Side-chain changes in a minibinder against UPF0102 protein FP828_01790

The target was the bacterial UPF0102 protein FP828_01790. Its site comprised a helix, the loop and strand that followed it, and neighbouring loops.

Target sequence: MVSEKRISGNLAEDKACSFLEEQGFKIICRNFAVRLGEIDIIAADGEELCFIEVKSSKGGFLPPELKVNKIKQRKIIKTASIYMGKEGKSFNSFRFDVIAFDRGEIRYYRDAFTADI

Starting binder, 80 residues: SLREAVERFVETSKRFMEEKGIEKVLYGVVAHILVQQLRKALKEAGYSEEKVKEIIDMARDLFAPWLKEVFKEIEEELSQ

Backbone model:
Amino acid sequence: MVSEKRISGNLAEDKACSFLEEQGFKIICRNFAVRLGEIDIIAADGEELCFIEVKSSKGGFLPPELKVNKIKQRKIIKTASIYMGKEGKSFNSFRFDVIAFDRGEIRYYRDAFTADI
Amino acid sequence: SLREAVERFVETSKRFMEEKGIEKVLYGVVAHILVQQLRKALKEAGYSEEKVKEIIDMARDLFAPWLKEVFKEIEEELSQ
Repeated sequence: MVSEKRISGNLAEDKACSFLEEQGFKIICRNFAVRLGEIDIIAADGEELCFIEVKSSKGGFLPPELKVNKIKQRKIIKTASIYMGKEGKSFNSFRFDVIAFDRGEIRYYRDAFTADI
Repeated sequence: SLREAVERFVETSKRFMEEKGIEKVLYGVVAHILVQQLRKALKEAGYSEEKVKEIIDMARDLFAPWLKEVFKEIEEELSQ
């Protein structure tokens, strides 16, 4: 059963990918998933590897960046770690970004959180 | 030699991760961070971009088989 929230997220993800491509990013992978978690978009910004969470604030009023709590951040970080260990591609750095949709407006938050190790 | 120095860096990095009790699932992130720090140090020491790339690629090649074994073990545990 596909929830209305998941369907909305898929449309937002499509728009996020188009936005990133317009900014010169190369989309590497969408919906990379392991048992520990998933990452919506993995993209290259030149030689920087970007792990991107897409948030949709349908009817919500909390700033979308506040909706990526520490539990979710840890799941994304762990999933990214597995991705980097399995993929052989060479990137100079990596970061975690958030793309949020707020009342039809795209807001892009670079370095929205870091791996606190 | 250069390769021996890179091998020592990678072995020291692995030992660091194990001795600090870093969660194994995070080894990919930590290895990438350590390689980033090596890249920065090499550039600050004046190595050419070509030499930096050679050294960094070698470090990644040495980490890769070890990381694959670690994650294979984790995935097997999660499937049980």

The binder's second and third helices faced this site. All structures and binding changes here were computed, not measured in a laboratory. Each candidate carried mutations in the binder and was compared with the baseline, the best design up to that point.

The first candidate changed valine 29 to leucine in the second helix and arginine 60 to tryptophan in the third. The valine had touched target Ser81, Met84 and Ile117, and the arginine had hydrogen-bonded to target Ser90 and Phe91. The predicted verdict was beneficial, and both mutations entered the baseline. Leucine also reached target Phe94 and Ala115, while tryptophan lay against target Lys89, which gained a salt bridge to binder Asp61. Broader nonpolar contact probably helped, though neither mutation could be credited alone.

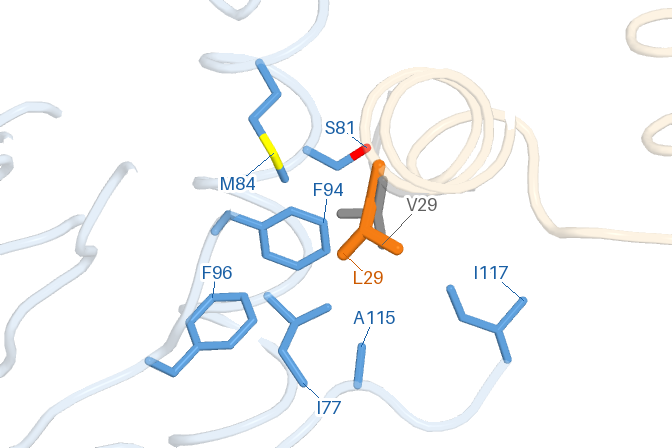
Valine 29 to leucine near target Met84, Phe94 and Ile117, with the old side chain gray, the new one orange and target residues blue. These views use one predicted model apiece and draw its polar contacts as dashes; the text counts only contacts that most of the models share.

The next candidate changed histidine 32 to leucine and isoleucine 33 to phenylalanine, in the second helix. Both had touched target Phe94; histidine had also met Met84 and Ser93 and hydrogen-bonded to the backbone of Gly88 and Phe91. Predicted affinity was far lower than the baseline's. Leucine kept only target Met84 and Phe94, and phenylalanine found no lasting partner. Losing hold of the loop was a plausible cause.

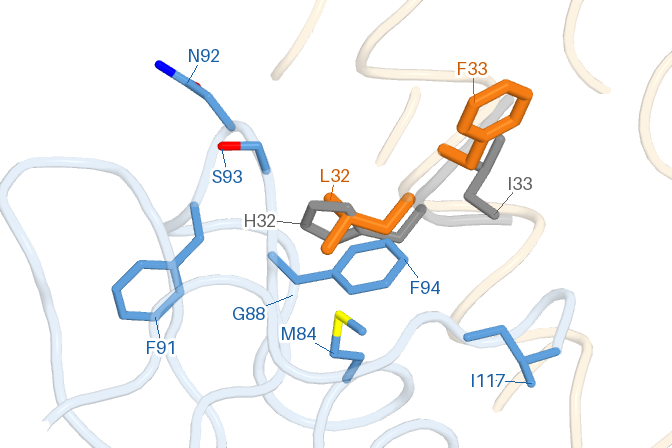
Histidine 32 to leucine and isoleucine 33 to phenylalanine, with target Met84, Phe91 and Phe94.

Valine 30 to glutamate altered a second-helix residue resting on target Ile117. It was predicted to weaken binding greatly. The binder could no longer be placed reliably, so no contacts explained the loss, although a charge would be expected to suit this nonpolar neighbour poorly.

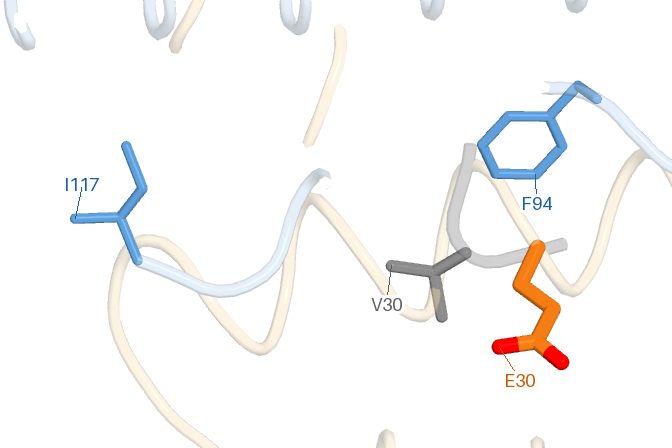
Valine 30 to glutamate, with target Phe94 and Ile117.

Arginine 39 to serine was paired with tryptophan 60 to glutamine. The arginine had hydrogen-bonded to target Asn92, and the tryptophan had leaned on target Lys89. The modelled outcome was a less stable complex. Serine, probably too short, made no steady contact, and glutamine's new hydrogen bond to target Ser90 apparently did not compensate.

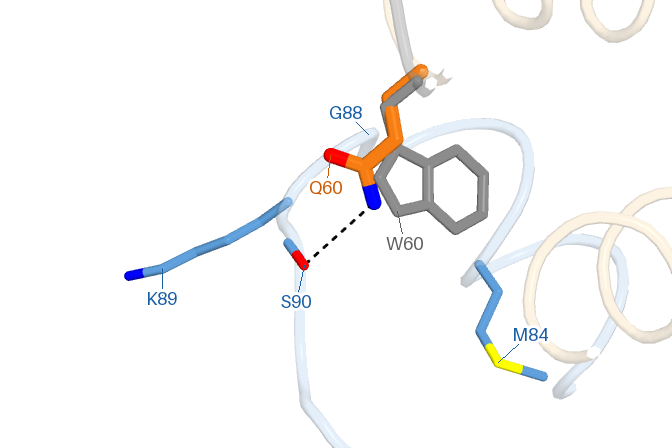
Tryptophan 60 to glutamine, with target Gly88, Lys89 and Ser90.

Isoleucine 74 to valine shortened a third-helix residue that had no steady target contact. The computed verdict was favorable, and valine joined the baseline. It made no steady contact either, so the contacts left the gain unexplained.

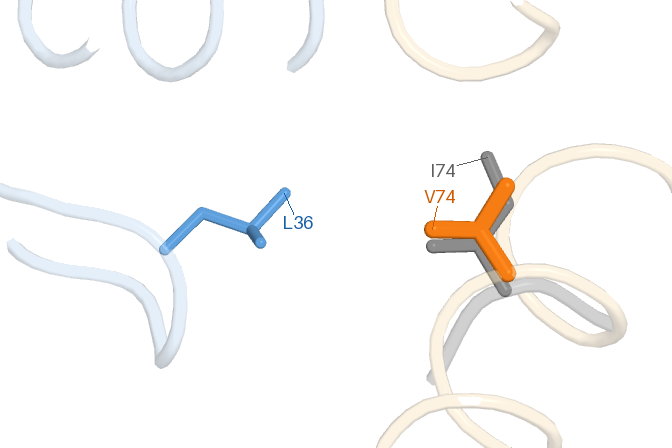
Isoleucine 74 to valine, with target Leu36.

Leucine 26 to aspartate came with leucine 78 to glutamate. The former had contacted target Lys78 and Ser81, the latter target Arg35 and Leu36. Affinity appeared lower than the baseline's in the prediction. Aspartate formed a salt bridge with target Arg74 and glutamate still touched target Leu36, but binder Glu23 lost its bridge to target Lys78 and binder Val25 lost packing. The new charges may have unsettled this end of the interface.

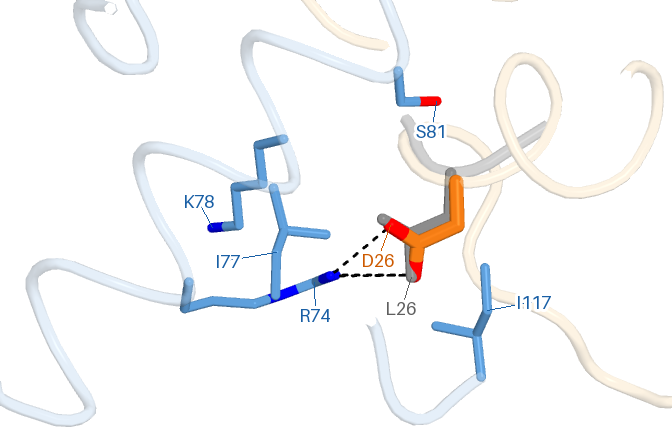
Leucine 26 to aspartate, with target Arg74, Lys78 and Ile117.

Glutamine 36 to leucine changed a second-helix residue lying against target Asn92 and Ser93. Binding was predicted to weaken sharply. Leucine retained only Asn92, and binder His32 lost packing against target Gly88 and Ser93. An amide probably suited this polar stretch better than a hydrocarbon did.

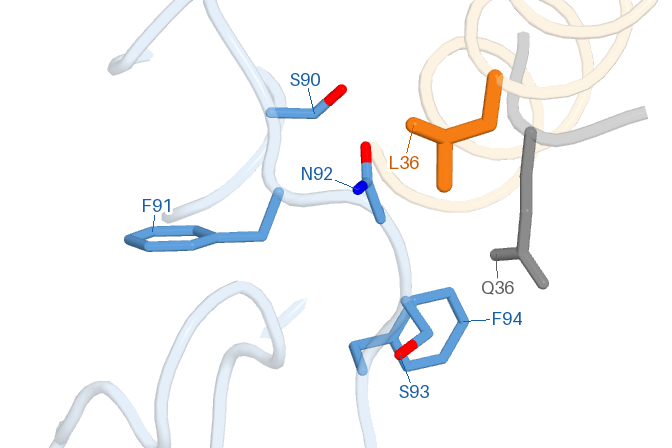
Glutamine 36 to leucine, with target Asn92, Ser93 and Phe94.

Aspartate 61 to arginine reversed a third-helix charge that, in this baseline, only grazed target Lys89. The computed outcome was a destabilized complex. Arginine had no lasting partner, and binder His32 and Trp60 each lost some contact with the target loop. Repulsion from the lysine was a reasonable explanation.

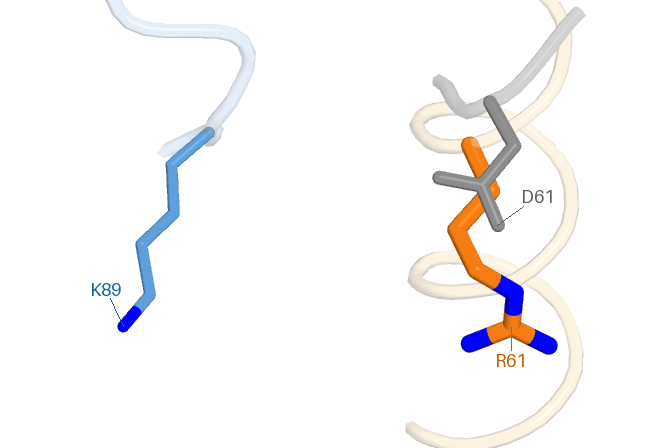
Aspartate 61 to arginine, with target Lys89.

Leucine 26 to glycine removed a side chain that rested on target Lys78, early in the second helix. The predicted verdict was strongly detrimental. No dependable bound arrangement emerged. Glycine may have both sacrificed packing and loosened the helix where its backbone hydrogen-bonded to target Ser81.

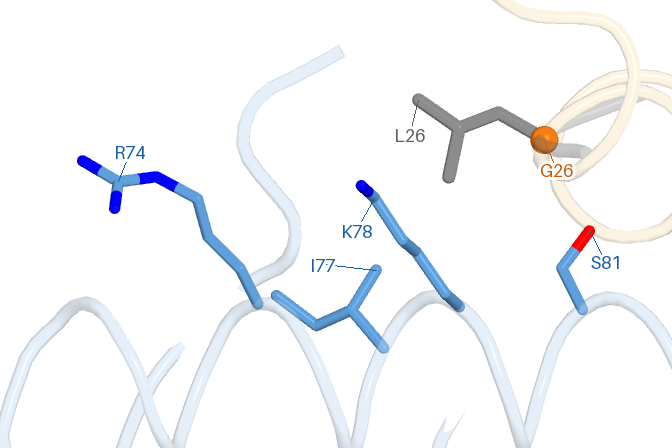
Leucine 26 to glycine, with target Lys78 and Ser81.

Tyrosine 27 to proline changed the adjacent residue, which merely brushed target Ser81. Expected affinity fell far below the baseline's. Proline's own contact was similarly slight, but binder Glu23 lost salt bridges to target Arg74 and Lys78. Lacking a backbone amide hydrogen, proline probably distorted the helix and shifted its neighbours.

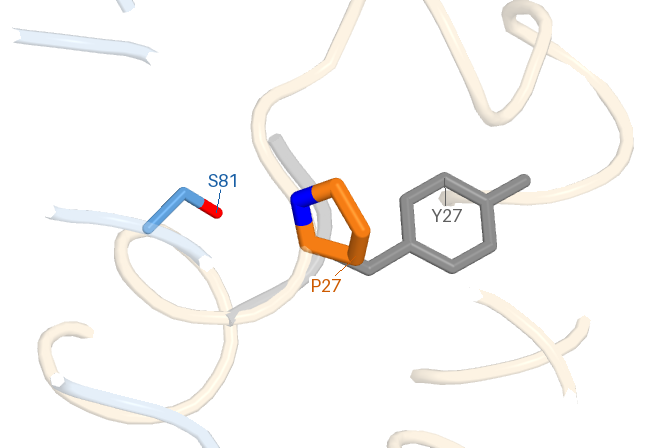
Tyrosine 27 to proline, with target Ser81.

Tryptophan 60 to glutamine was then tried alone, replacing a ring that lay against target Gly88 and Lys89. It was predicted to weaken binding greatly. Glutamine only skimmed the loop, and binder His32 lost packing against target Gly88. The broad ring seemingly supported this loop better than a slender amide could.

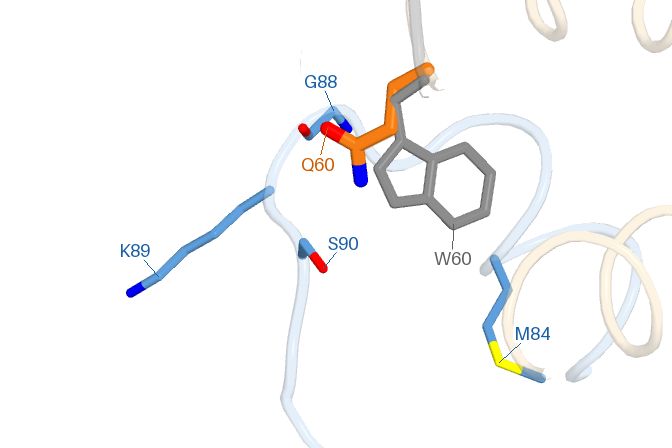
Tryptophan 60 to glutamine, with target Met84, Gly88, Lys89 and Ser90.

Histidine 32 to phenylalanine replaced the ring that touched target Met84, Gly88, Ser93 and Phe94 and hydrogen-bonded to the loop backbone. The modelled outcome was a more stable complex, and the mutation was carried forward. Phenylalanine gave up those hydrogen bonds but extended the packing to target Phe91 and Asn92, while binder Gln36 now bonded to the Phe91 backbone. A larger nonpolar ring probably filled the space better, with its neighbour taking over some polar work.

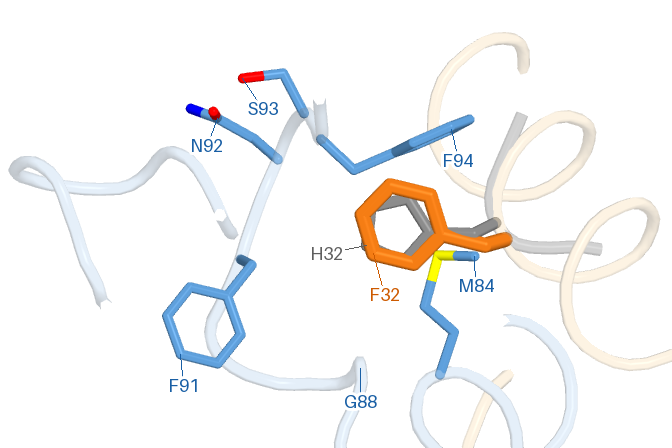
Histidine 32 to phenylalanine, with target Met84, Phe91, Asn92 and Phe94.

Leucine 29 to glutamine was combined with leucine 67 to threonine. The former had touched target Ser81, Met84, Phe94 and Ile117, the latter target Gly85. The computed verdict was detrimental. Both kept their partners, and threonine even added a hydrogen bond to the Gly85 backbone. Burying an amide among nonpolar residues may have been costly, but the two effects were not separated.

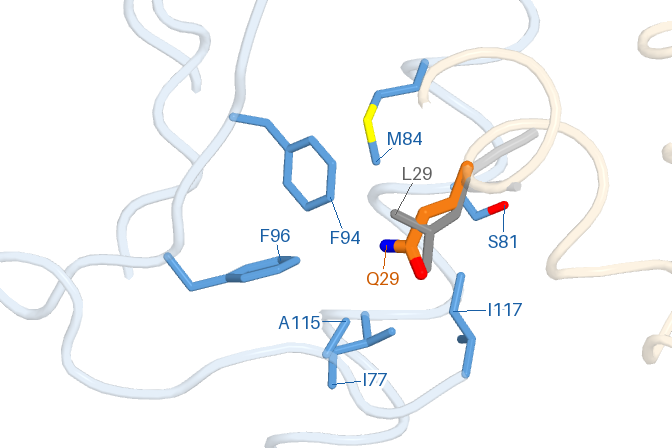
Leucine 29 to glutamine, with target Ser81, Met84, Phe94 and Ile117.

Phenylalanine 32 to valine replaced the ring that spanned target Met84, Gly88 and Phe91 through Phe94. Predicted affinity was much lower than the baseline's. Valine reached only Met84 and Phe94, and binder Gln36 lost its hydrogen bond. Like leucine earlier, it apparently lacked the shape to reach the loop.

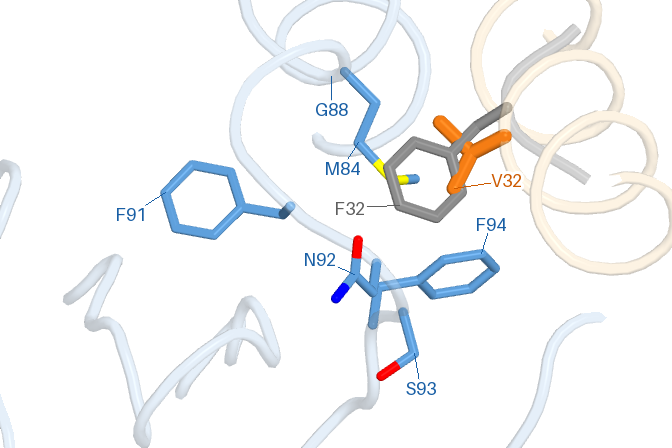
Phenylalanine 32 to valine, with target Met84, Gly88, Phe91 and Phe94.

Glutamine 36 to leucine returned, now beside binder Phe32, where the glutamine touched target Asn92 and bonded to the Phe91 backbone. It was predicted to weaken binding, though less severely than before. Leucine touched target Asn92, Ser93 and Phe94 but could not supply the hydrogen bond. Both backgrounds thus suggested a preference for the polar side chain.

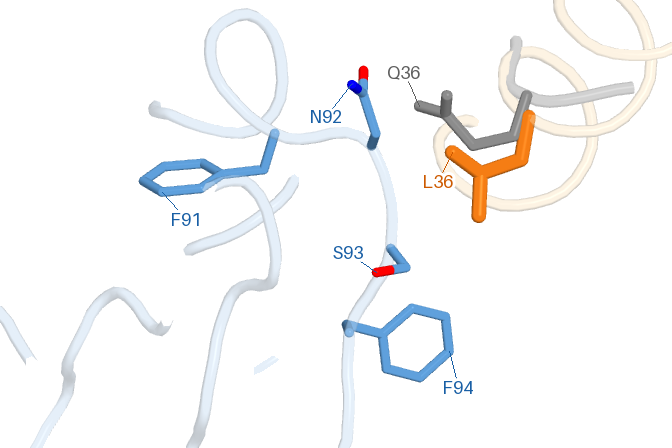
Glutamine 36 to leucine, with target Phe91, Asn92, Ser93 and Phe94.

Phenylalanine 71 to arginine changed a third-helix residue resting on target Ile82 and Gly85. The modelled stability of the complex was about unchanged, and the baseline stood. Arginine touched target Ile82 and Lys86, its long hydrocarbon stem perhaps standing in for the ring.

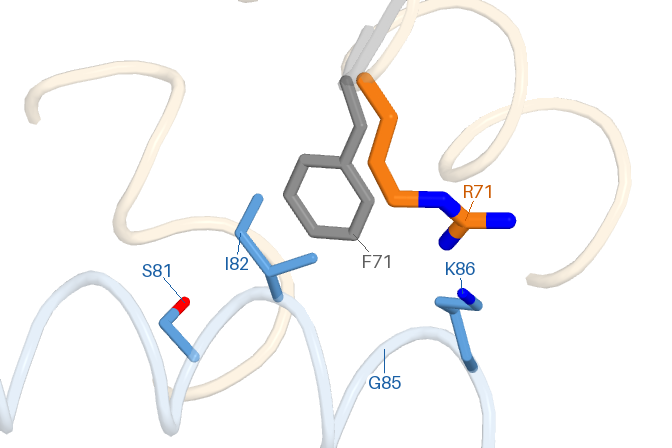
Phenylalanine 71 to arginine, with target Ile82, Gly85 and Lys86.

Valine 74 to leucine enlarged a residue that now lightly touched target Leu36. Predicted affinity roughly matched the baseline's, so valine stayed. Leucine's contact was equally marginal, which probably left it little to add.

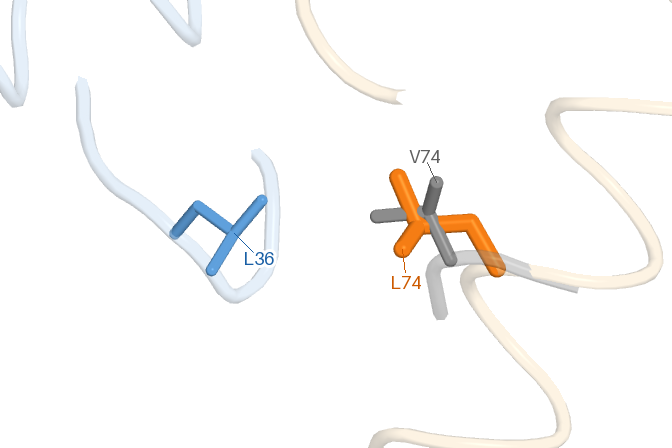
Valine 74 to leucine, with target Leu36.

The best design overall carried valine 29 to leucine, histidine 32 to phenylalanine, arginine 60 to tryptophan and isoleucine 74 to valine. It ranked far above the start, with a confidently predicted interface.

Final sequence: SLREAVERFVETSKRFMEEKGIEKVLYGLVAFILVQQLRKALKEAGYSEEKVKEIIDMAWDLFAPWLKEVFKEVEEELSQ

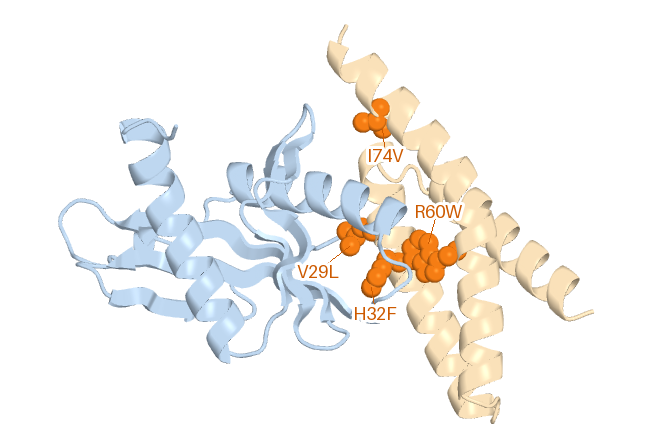
The whole final complex, with the target pale blue, the binder pale orange and side chains that differ from the start as orange spheres.

The predictions favored a nonpolar centre on the binder's second helix, with Leu29 and the aromatic Phe32 against target Met84 and Phe94. Along the target loop they favored the binder's polar Gln36, broad Trp60 and acidic Asp61, the last two beside target Lys89. At the target helix, the preferred design kept binder Val25 and Leu26 for packing, binder Glu23 paired with target Lys78, and backbone hydrogen bonds to target Ser81. Binder position 71 tolerated arginine, and position 74 accepted valine or leucine. The predictions argued against glycine at binder position 26, proline at 27, glutamate at 30, a small aliphatic residue at 32, leucine at 36, glutamine at 60 and a positive charge at 61.